Side-chain requirements of a nanobody designed against a YafQ family toxin

The starting design is a nanobody (VHH) of 116 residues, and modelling finds no dependable position for it on its target, a bacterial YafQ family toxin from a type II toxin-antitoxin system. All structures here are computed, and every effect on binding is a prediction drawn from them rather than a measurement.

Target sequence: MKYALAQTSQFKRELKRAVRRGCDLAAIRDVVHQLADGIPLPPRHRDHALTGNFAGFRECHVTPDWLLVYLIDGKHRKNPTLSRIFKKVSSQT

Starting nanobody: EVQLVESGGGQVETGGSLRLSCQASGSTSSIDIMAWFRQRPGKEREFVATIIIDDGHATYGSSVKGRFTISRDNAKSTVYLQMNSLKPEDTAVYYCYAFGSYGESWGQGTQVTVSS

A model of the two together, with the target as the first chain:
């Protein structure tokens, strides 16, 4: 059975960059699949809601070094939009 | 929507070689990344190789690096996995995978069996 997730243009560009820089594609796919099926992410992914100017978005760790930001459609609550994927900055910048 | 069809699986002796093919059809211009995954008996599906369609940049899982080569033929919308120096632990169902702005697609899988 196929599924589809919405992706921003930024996510698409960042995904290619992440794969080129060594982000584990299997880890990315595993997280994306769980989100698409509405399955709660295991604690190791540290999935959490963002606040402030990013209210409505969620963030999780695909791997310790790589973050995924996504949006849950408030009306349907099932069709997340993949917004960003980027390498975690170890200090504030 | 993108459909993927694998071919080239089969049985081969240890040390042998096989070449898998995966042909994409449909909205192929929306594909950004193609990959091969495999599922060994009793194990979870695992990453084998990835290729970025735009420039052919390839990455590999550590257990296959140096033995497997992923390549593409964009004119045919086809990706290949050349598997050399095969070992019994390479026995698995191999799945083609594509990801892009349309979403993701999986092939139905092709069995590779490496006998000792």
């Amino acid at each position: 059975m196929k599924y589809a997730l919405a992706q921003t243009s930024q996510f698409k560009r960042e995904l290619k960059r992440a794969v080129r820089r060594g982000c584990d594609l299997a880890a990315i796919r595993d997280v994306v699949h769980q989100l698409a099926d509405g399955i709660p992410l295991p604690p190791r992914h540290r999935d959490h809601a963002l606040t402030g100017n990013f209210a409505g978005f969620r963030e999780c760790h695909v791997t310790p070094d790589w973050l995924l930001v996504y949006l849950i459609d408030g009306k349907h609550r099932k069709n997340p939009t993949l917004s960003r994927i980027f390498k975690k900055v170890s200090s504030q910048t | 929507e993108v459909q993927l069809v694998e071919s080239g699986g089969g049985q081969v002796e240890t040390g042998g070689s096989l070449r898998l093919s995966c042909q994409a059809s449909g909205s192929t211009s929306s594909i950004d990344i193609m990959a091969w995954f495999r599922q060994r008996p009793g194990k979870e599906r695992e990453f084998v190789a990835t290729i970025i369609i735009d420039d052919g940049h390839a990455t590999y899982g550590s257990s296959v690096k140096g033995r497997f080569t992923i390549s593409r033929d964009n004119a045919k919308s086809t990706v290949y996995l050349q598997m050399n120096s095969l070992k019994p632990e390479d026995t698995a169902v191999y799945y083609c995978y594509a990801f892009g702005s349309y979403g993701e697609s999986w092939g139905q899988g092709t069995q590779v069996t490496v006998s000792s």

Residues are numbered sequentially along each chain, not by an antibody scheme. Each mutant is compared with the baseline, the best design up to that point, and CDR1, CDR2 and CDR3 are the nanobody's three variable loops.

1. The substitution D32R reverses the charge of a CDR1 aspartate, which has no identifiable partner in the starting design. After D32R, the binder is predicted to hold the target more loosely than the baseline does. The mutant's placement is also uncertain, so no contact accounts for the loss, and D32 stays.

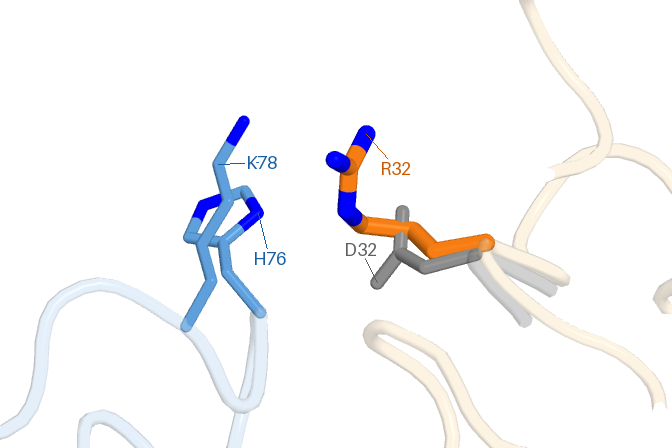
D32R, with the old binder laid onto the new pose, showing the old side chain in gray, the new one in orange and target residues H76 and K78 in blue. In every panel, a dashed line is a polar contact in that particular model; the text follows the consensus of the predictions, so the two can differ.

2. I33E puts a carboxylate in place of the neighbouring CDR1 isoleucine, whose contacts are likewise undefined. The computed outcome for engagement of the target is a loss. The position may prefer a nonpolar side chain, although without a reliable complex this is only an inference. The substitution is dropped.

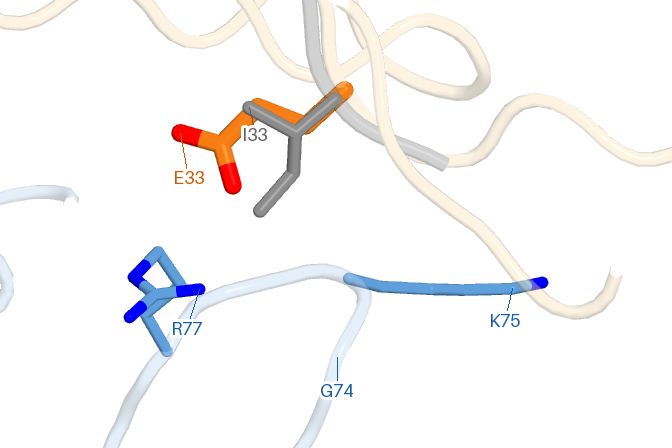
I33E near target residues G74, K75 and R77, with the old binder overlaid on the new pose.

3. In CDR2, I52T exchanges an isoleucine with no assignable contacts for a smaller, more polar residue that keeps the β-branch. Next to the baseline, this mutant is predicted to bind worse. It settles on no clear site, which leaves the cause open, and I52 is retained.

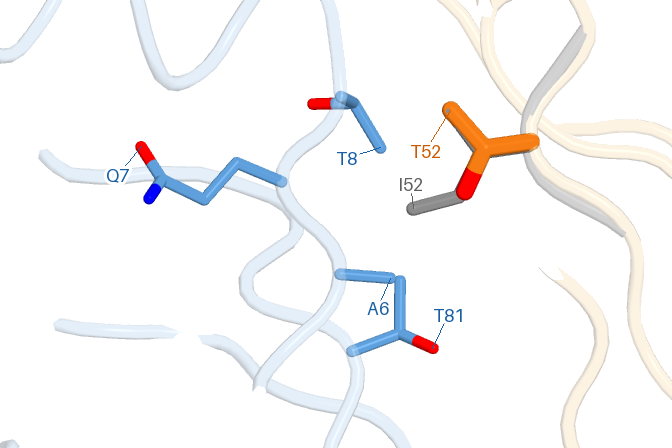
I52T near target residues A6, Q7, T8 and T81, with the old binder overlaid on the new pose.

4. G100Y adds a large aromatic side chain at a CDR3 glycine whose position against the target is unknown. The substitution leaves predicted affinity about as it is. The complex remains ill defined, giving no sign that the ring finds a partner, and the baseline keeps its glycine.

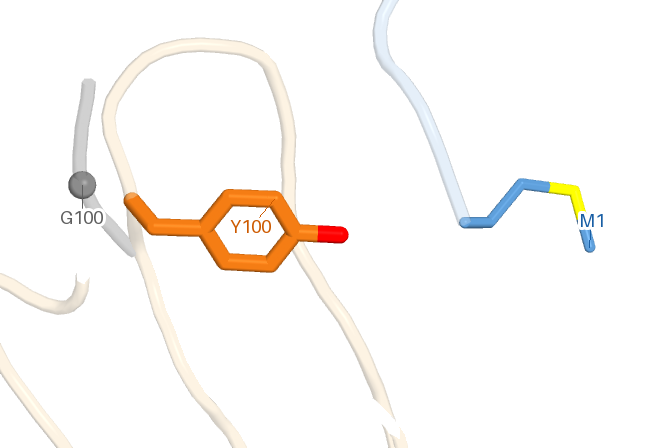
G100Y beside target residue M1.

5. I52D places a short acidic side chain at the CDR2 isoleucine, still without known partners. In the modelled complex, this mutant is expected to bind less favorably than the baseline and is set aside. No contacts can be trusted, but threonine and aspartate both remove nonpolar surface, which may be their shared cost.

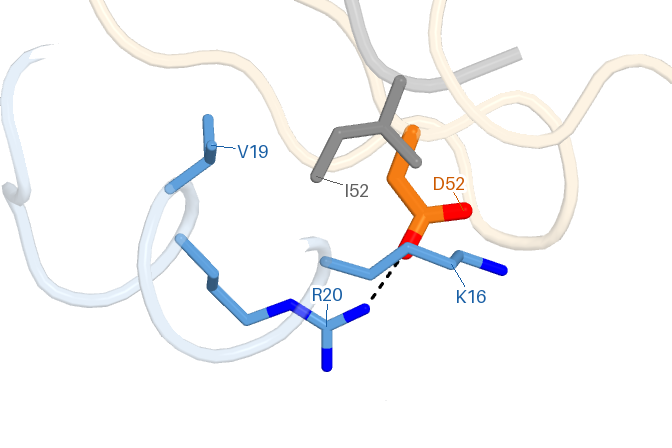
I52D with target residues K16, V19 and R20.

6. I52Y replaces the same isoleucine with a larger, aromatic residue. After this substitution, the binder is expected to grip the target more loosely than the baseline does, and its orientation is again unresolved. Since smaller polar residues and a bulky ring all fare worse, the position may favor the aliphatic character and shape of isoleucine, which stays.

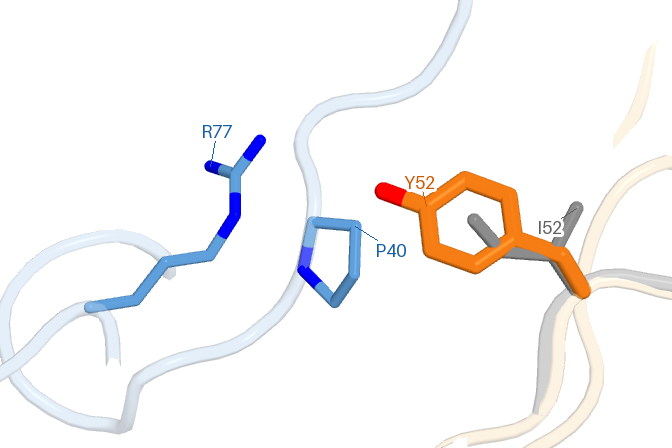
I52Y near target residues P40 and R77, with the old binder superposed on the new pose.

7. E104A trims a CDR3 glutamate, with no established contacts, to a methyl group. The predicted result for engagement of the target is a loss. An acidic group could be useful against a target so rich in lysine and arginine, but the model is too uncertain to name a partner. E104 is kept.

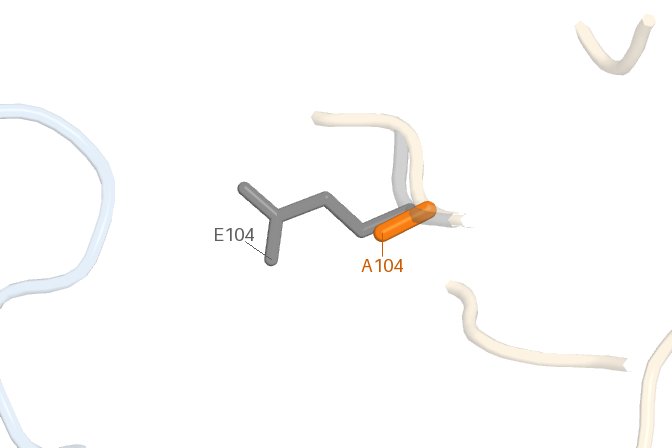
E104A, with the old binder superposed on the new pose and no target residue close enough to draw.

8. F99R trades a CDR3 phenylalanine, whose surroundings on the target are undetermined, for a long, positively charged side chain. Compared with the baseline, the mutant is computed to bind worse and is not carried forward. It has no reliable placement, and either the missing ring or the added charge could be responsible.

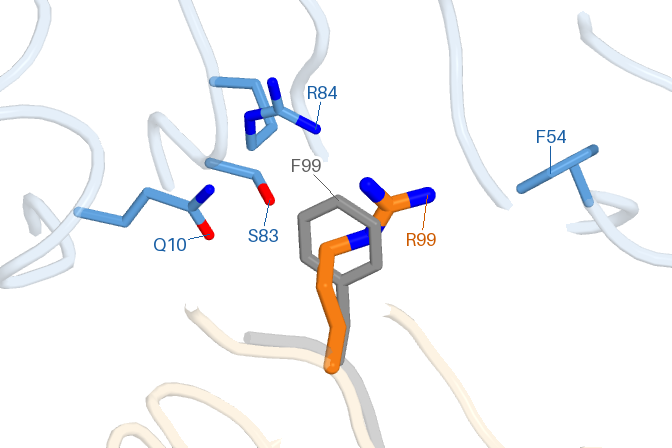
F99R near target residues Q10, F54, S83 and R84, with the old binder overlaid on the new pose.

9. F99A removes the same ring without introducing a charge. The substitution weakens predicted affinity for the target. Its contacts cannot be assigned either, but together with F99R it suggests that losing the large hydrophobic side chain is itself costly. F99 remains.

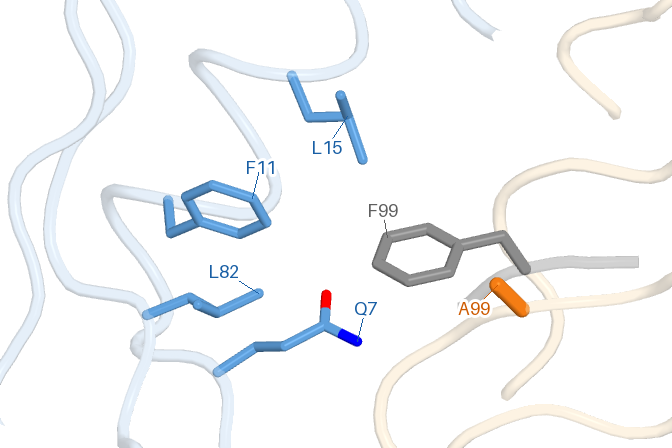
F99A with target residues Q7, F11, L15 and L82.

10. D32G deletes the side chain of the CDR1 aspartate, which still has no defined partner. In simulations of the complex, this mutant is predicted to bind less favorably than the baseline. Its position is unsettled, but removing the negative charge is apparently not enough to help, and glycine may also loosen the loop. The starting design remains the baseline.

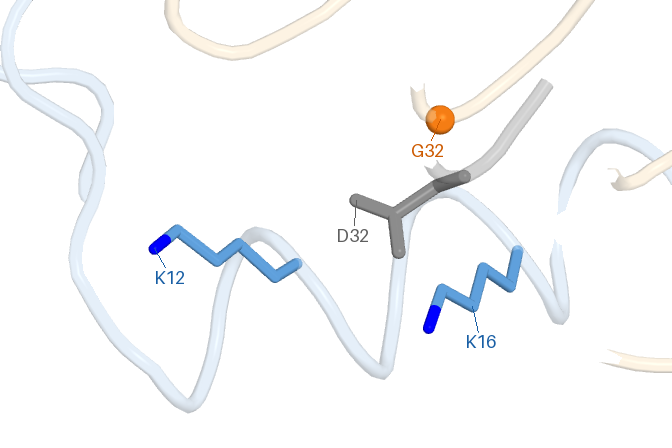
D32G with target residues K12 and K16.

11. D32L replaces that aspartate with a nonpolar side chain of similar branched shape. After D32L, the binder is predicted to hold the target more tightly than the baseline does. The complex now has a defined arrangement, in which binder L32 rests against K12 on a target helix. A lysine carries several methylene groups below its charged tip, and leucine probably suits that surface better than charged aspartate or arginine, or glycine with no side chain. This mutant becomes the baseline.

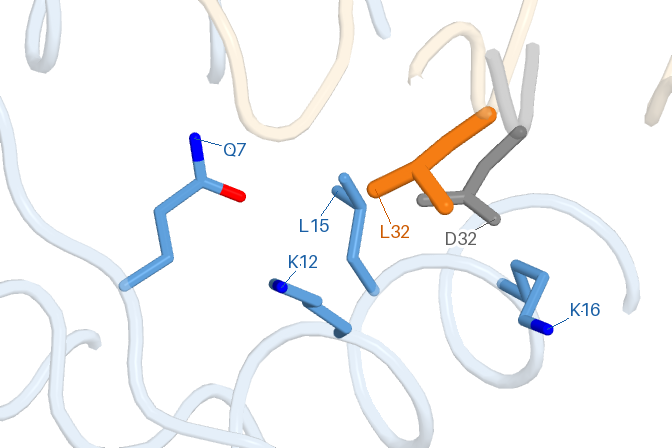
D32L with target residues Q7, K12, L15 and K16.

12. F99W enlarges the CDR3 ring, which in the baseline touches target residues Q7, F11, L15 and V32. The computed outcome for engagement of the target is a large improvement. W99 keeps the contacts with target Q7, F11 and L15, leaves V32, reaches L5, L25, I28 and R29, and forms a hydrogen bond to Q7. Elsewhere, binder T50 meets target V19, binder Y97 hydrogen-bonds to target R29, and binder S101 gains a backbone hydrogen bond to target Q7, while binder I33 and F47 lose contact with target L25. The indole probably fills this mostly hydrophobic patch more completely while offering an NH donor that phenylalanine lacks, a reading consistent with the earlier losses for alanine and arginine. W99 joins L32 in the baseline.

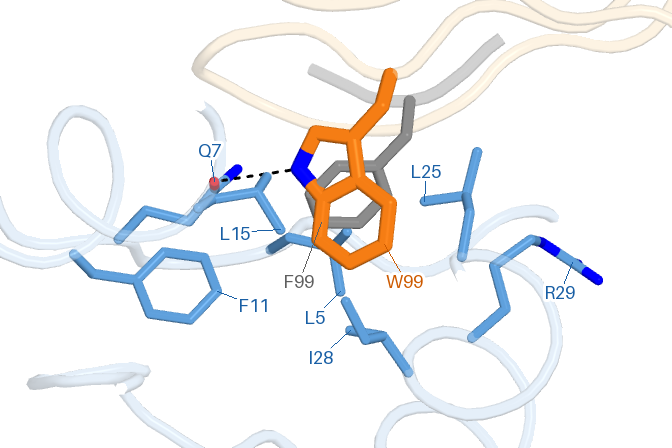
F99W among target residues L5, Q7, F11, L15, L25, I28 and R29.

13. G100D gives an acidic side chain to the adjacent glycine, which now makes a backbone hydrogen bond to target Q7. Next to the baseline, this mutant is predicted to bind better. D100 keeps that bond and adds no contact of its own. Further along CDR3, binder E104 stops packing against target H33 and lies against target Y3, with a hydrogen bond between their backbones. The benefit therefore seems indirect, perhaps because a short polar residue steadies the loop. Tyrosine gave no such gain, though it was tested in the starting design. D100 is carried forward.

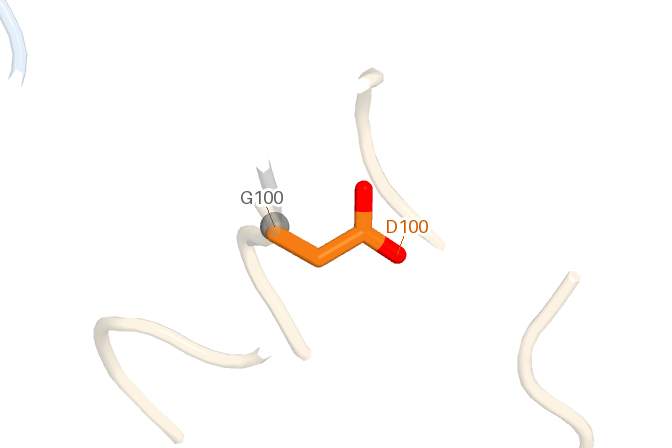
G100D, with no target residue close enough to draw.

14. Y102V puts a small branched residue in place of a CDR3 tyrosine whose backbone hydrogen-bonds to that of target L5. The substitution leaves modelled affinity essentially unchanged. V102 makes the same bond, while binder E104 shifts its packing from target Y3 to L5. The ring appears dispensable, probably because the interaction runs through the main chain. The baseline keeps Y102.

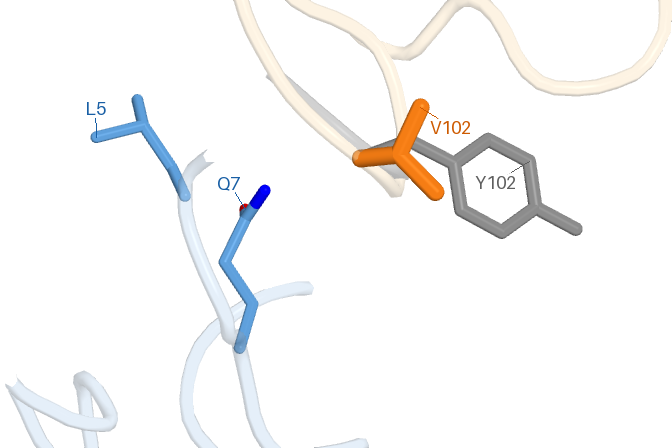
Y102V with target residues L5 and Q7.

15. Y102R introduces a positive charge at the same tyrosine, the backbone partner of target L5. In the simulated complex, the mutant is predicted to bind about as favorably as the baseline. The main-chain bond persists, and binder E104 gains packing against target H33 with no evident benefit. As with valine, the side chain seems to matter little, and the substitution is not adopted.

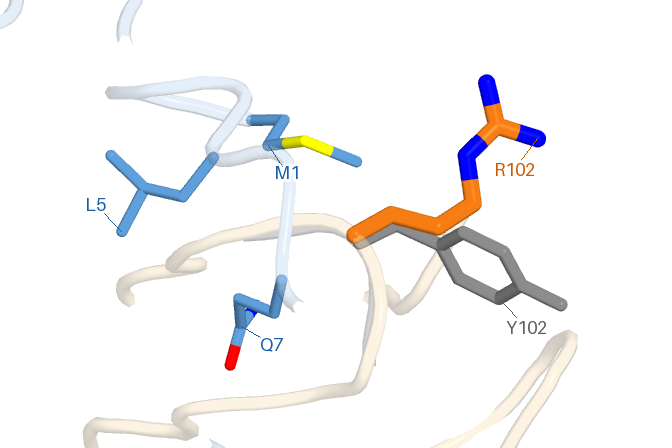
Y102R with target residues M1, L5 and Q7.

16. D100T removes the charge from the CDR3 residue that makes a backbone hydrogen bond to target Q7. After D100T, the binder is predicted to hold the target about as tightly as the baseline does. T100 preserves the bond, and binder D54 gains a salt bridge with target R20. Binder L32 parts from target K16, and binder E104 loses its packing and backbone bond with target Y3. These changes may offset one another, but they suggest that neither the charge at position 100 nor the Y3 contacts are essential to the gain over glycine. D100 stays.

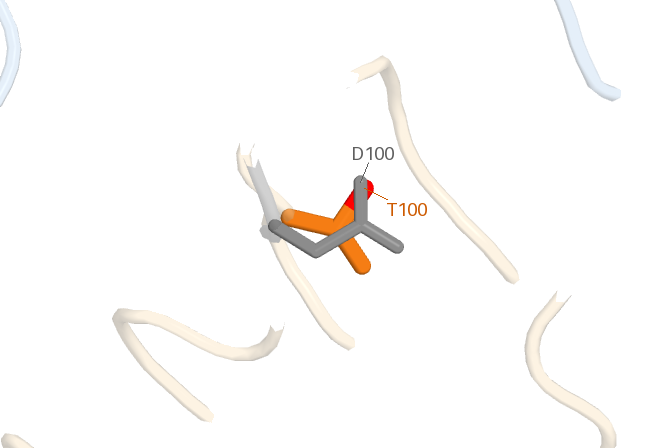
D100T, with no target residue near enough to be shown.

17. Y102F removes only the hydroxyl from the tyrosine paired with the backbone of target L5. The predicted outcome for engagement of the target is no appreciable change. F102 retains the main-chain bond, as valine and arginine do, which supports the inference that this position contributes mainly through its backbone. The baseline is unchanged.

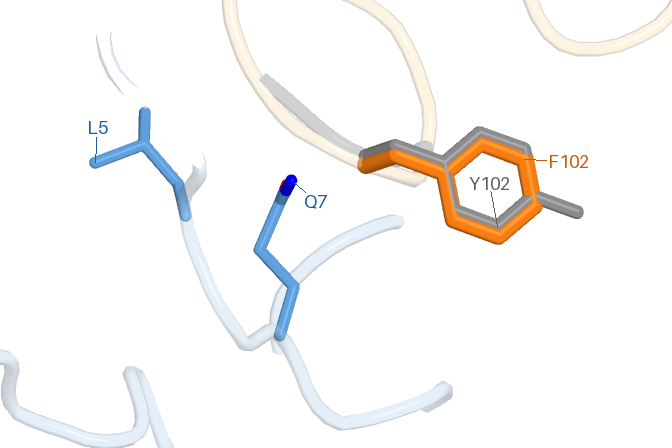
Y102F with target residues L5 and Q7.

The best design overall carries D32L, F99W and G100D. It is predicted to bind far better than the starting nanobody, and its interface is modelled with confidence.

Final nanobody: EVQLVESGGGQVETGGSLRLSCQASGSTSSILIMAWFRQRPGKEREFVATIIIDDGHATYGSSVKGRFTISRDNAKSTVYLQMNSLKPEDTAVYYCYAWDSYGESWGQGTQVTVSS

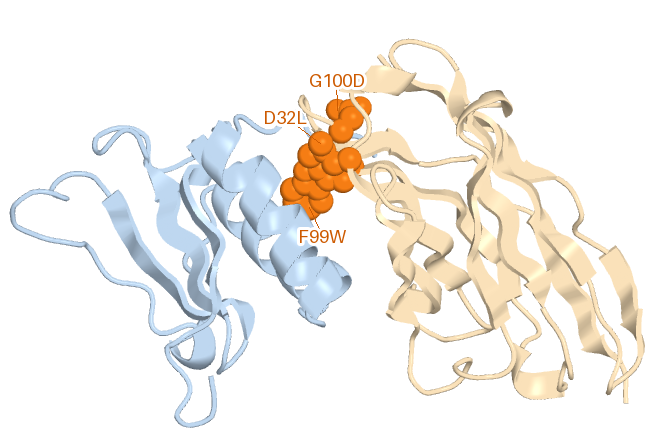
The whole final complex, with the target in pale blue, the binder in pale orange and the side chains introduced by D32L, F99W and G100D as orange spheres.

The predictions favor, above all, a large aromatic residue at binder position 99. Tryptophan there spans the target's helical residues F11, L15, L25, I28 and R29 and its loop residues L5 and Q7, and hydrogen-bonds to Q7. Aliphatic side chains cover the adjoining helical surface: binder L32 lies against target K12 and K16, binder I33 against L15 and V19, and binder I52 against K16, V19 and R20. The target's basic residues thus offer packing surface as well as charge.

Acidic binder residues meet that charge, with salt bridges from D54 to target K16, D55 to target R20 and E104 to target R29. E104 also hydrogen-bonds to target H33, and it is the only one of these acids tested by substitution. Binder H57 against target R20, Y97 against target L25 and R29, and W106 against target R29 add ring contacts that are likewise untested. The CDR3 backbone follows the target's N-terminal loop, bonding from binder positions 100 and 101 to Q7, from 102 to L5 and from 104 to Y3. Aspartate and threonine serve about equally at position 100, and position 102 accepts tyrosine, phenylalanine, valine or arginine.

The substitutions to avoid, all assessed before the binder had a defined position, are arginine or glycine at 32, glutamate at 33, threonine, aspartate or tyrosine at 52, alanine or arginine at 99, and alanine at 104. The predictions instead favor a tryptophan anchor, aliphatic residues along the helix, acidic partners for the basic side chains and a CDR3 whose backbone can pair with the target's loop.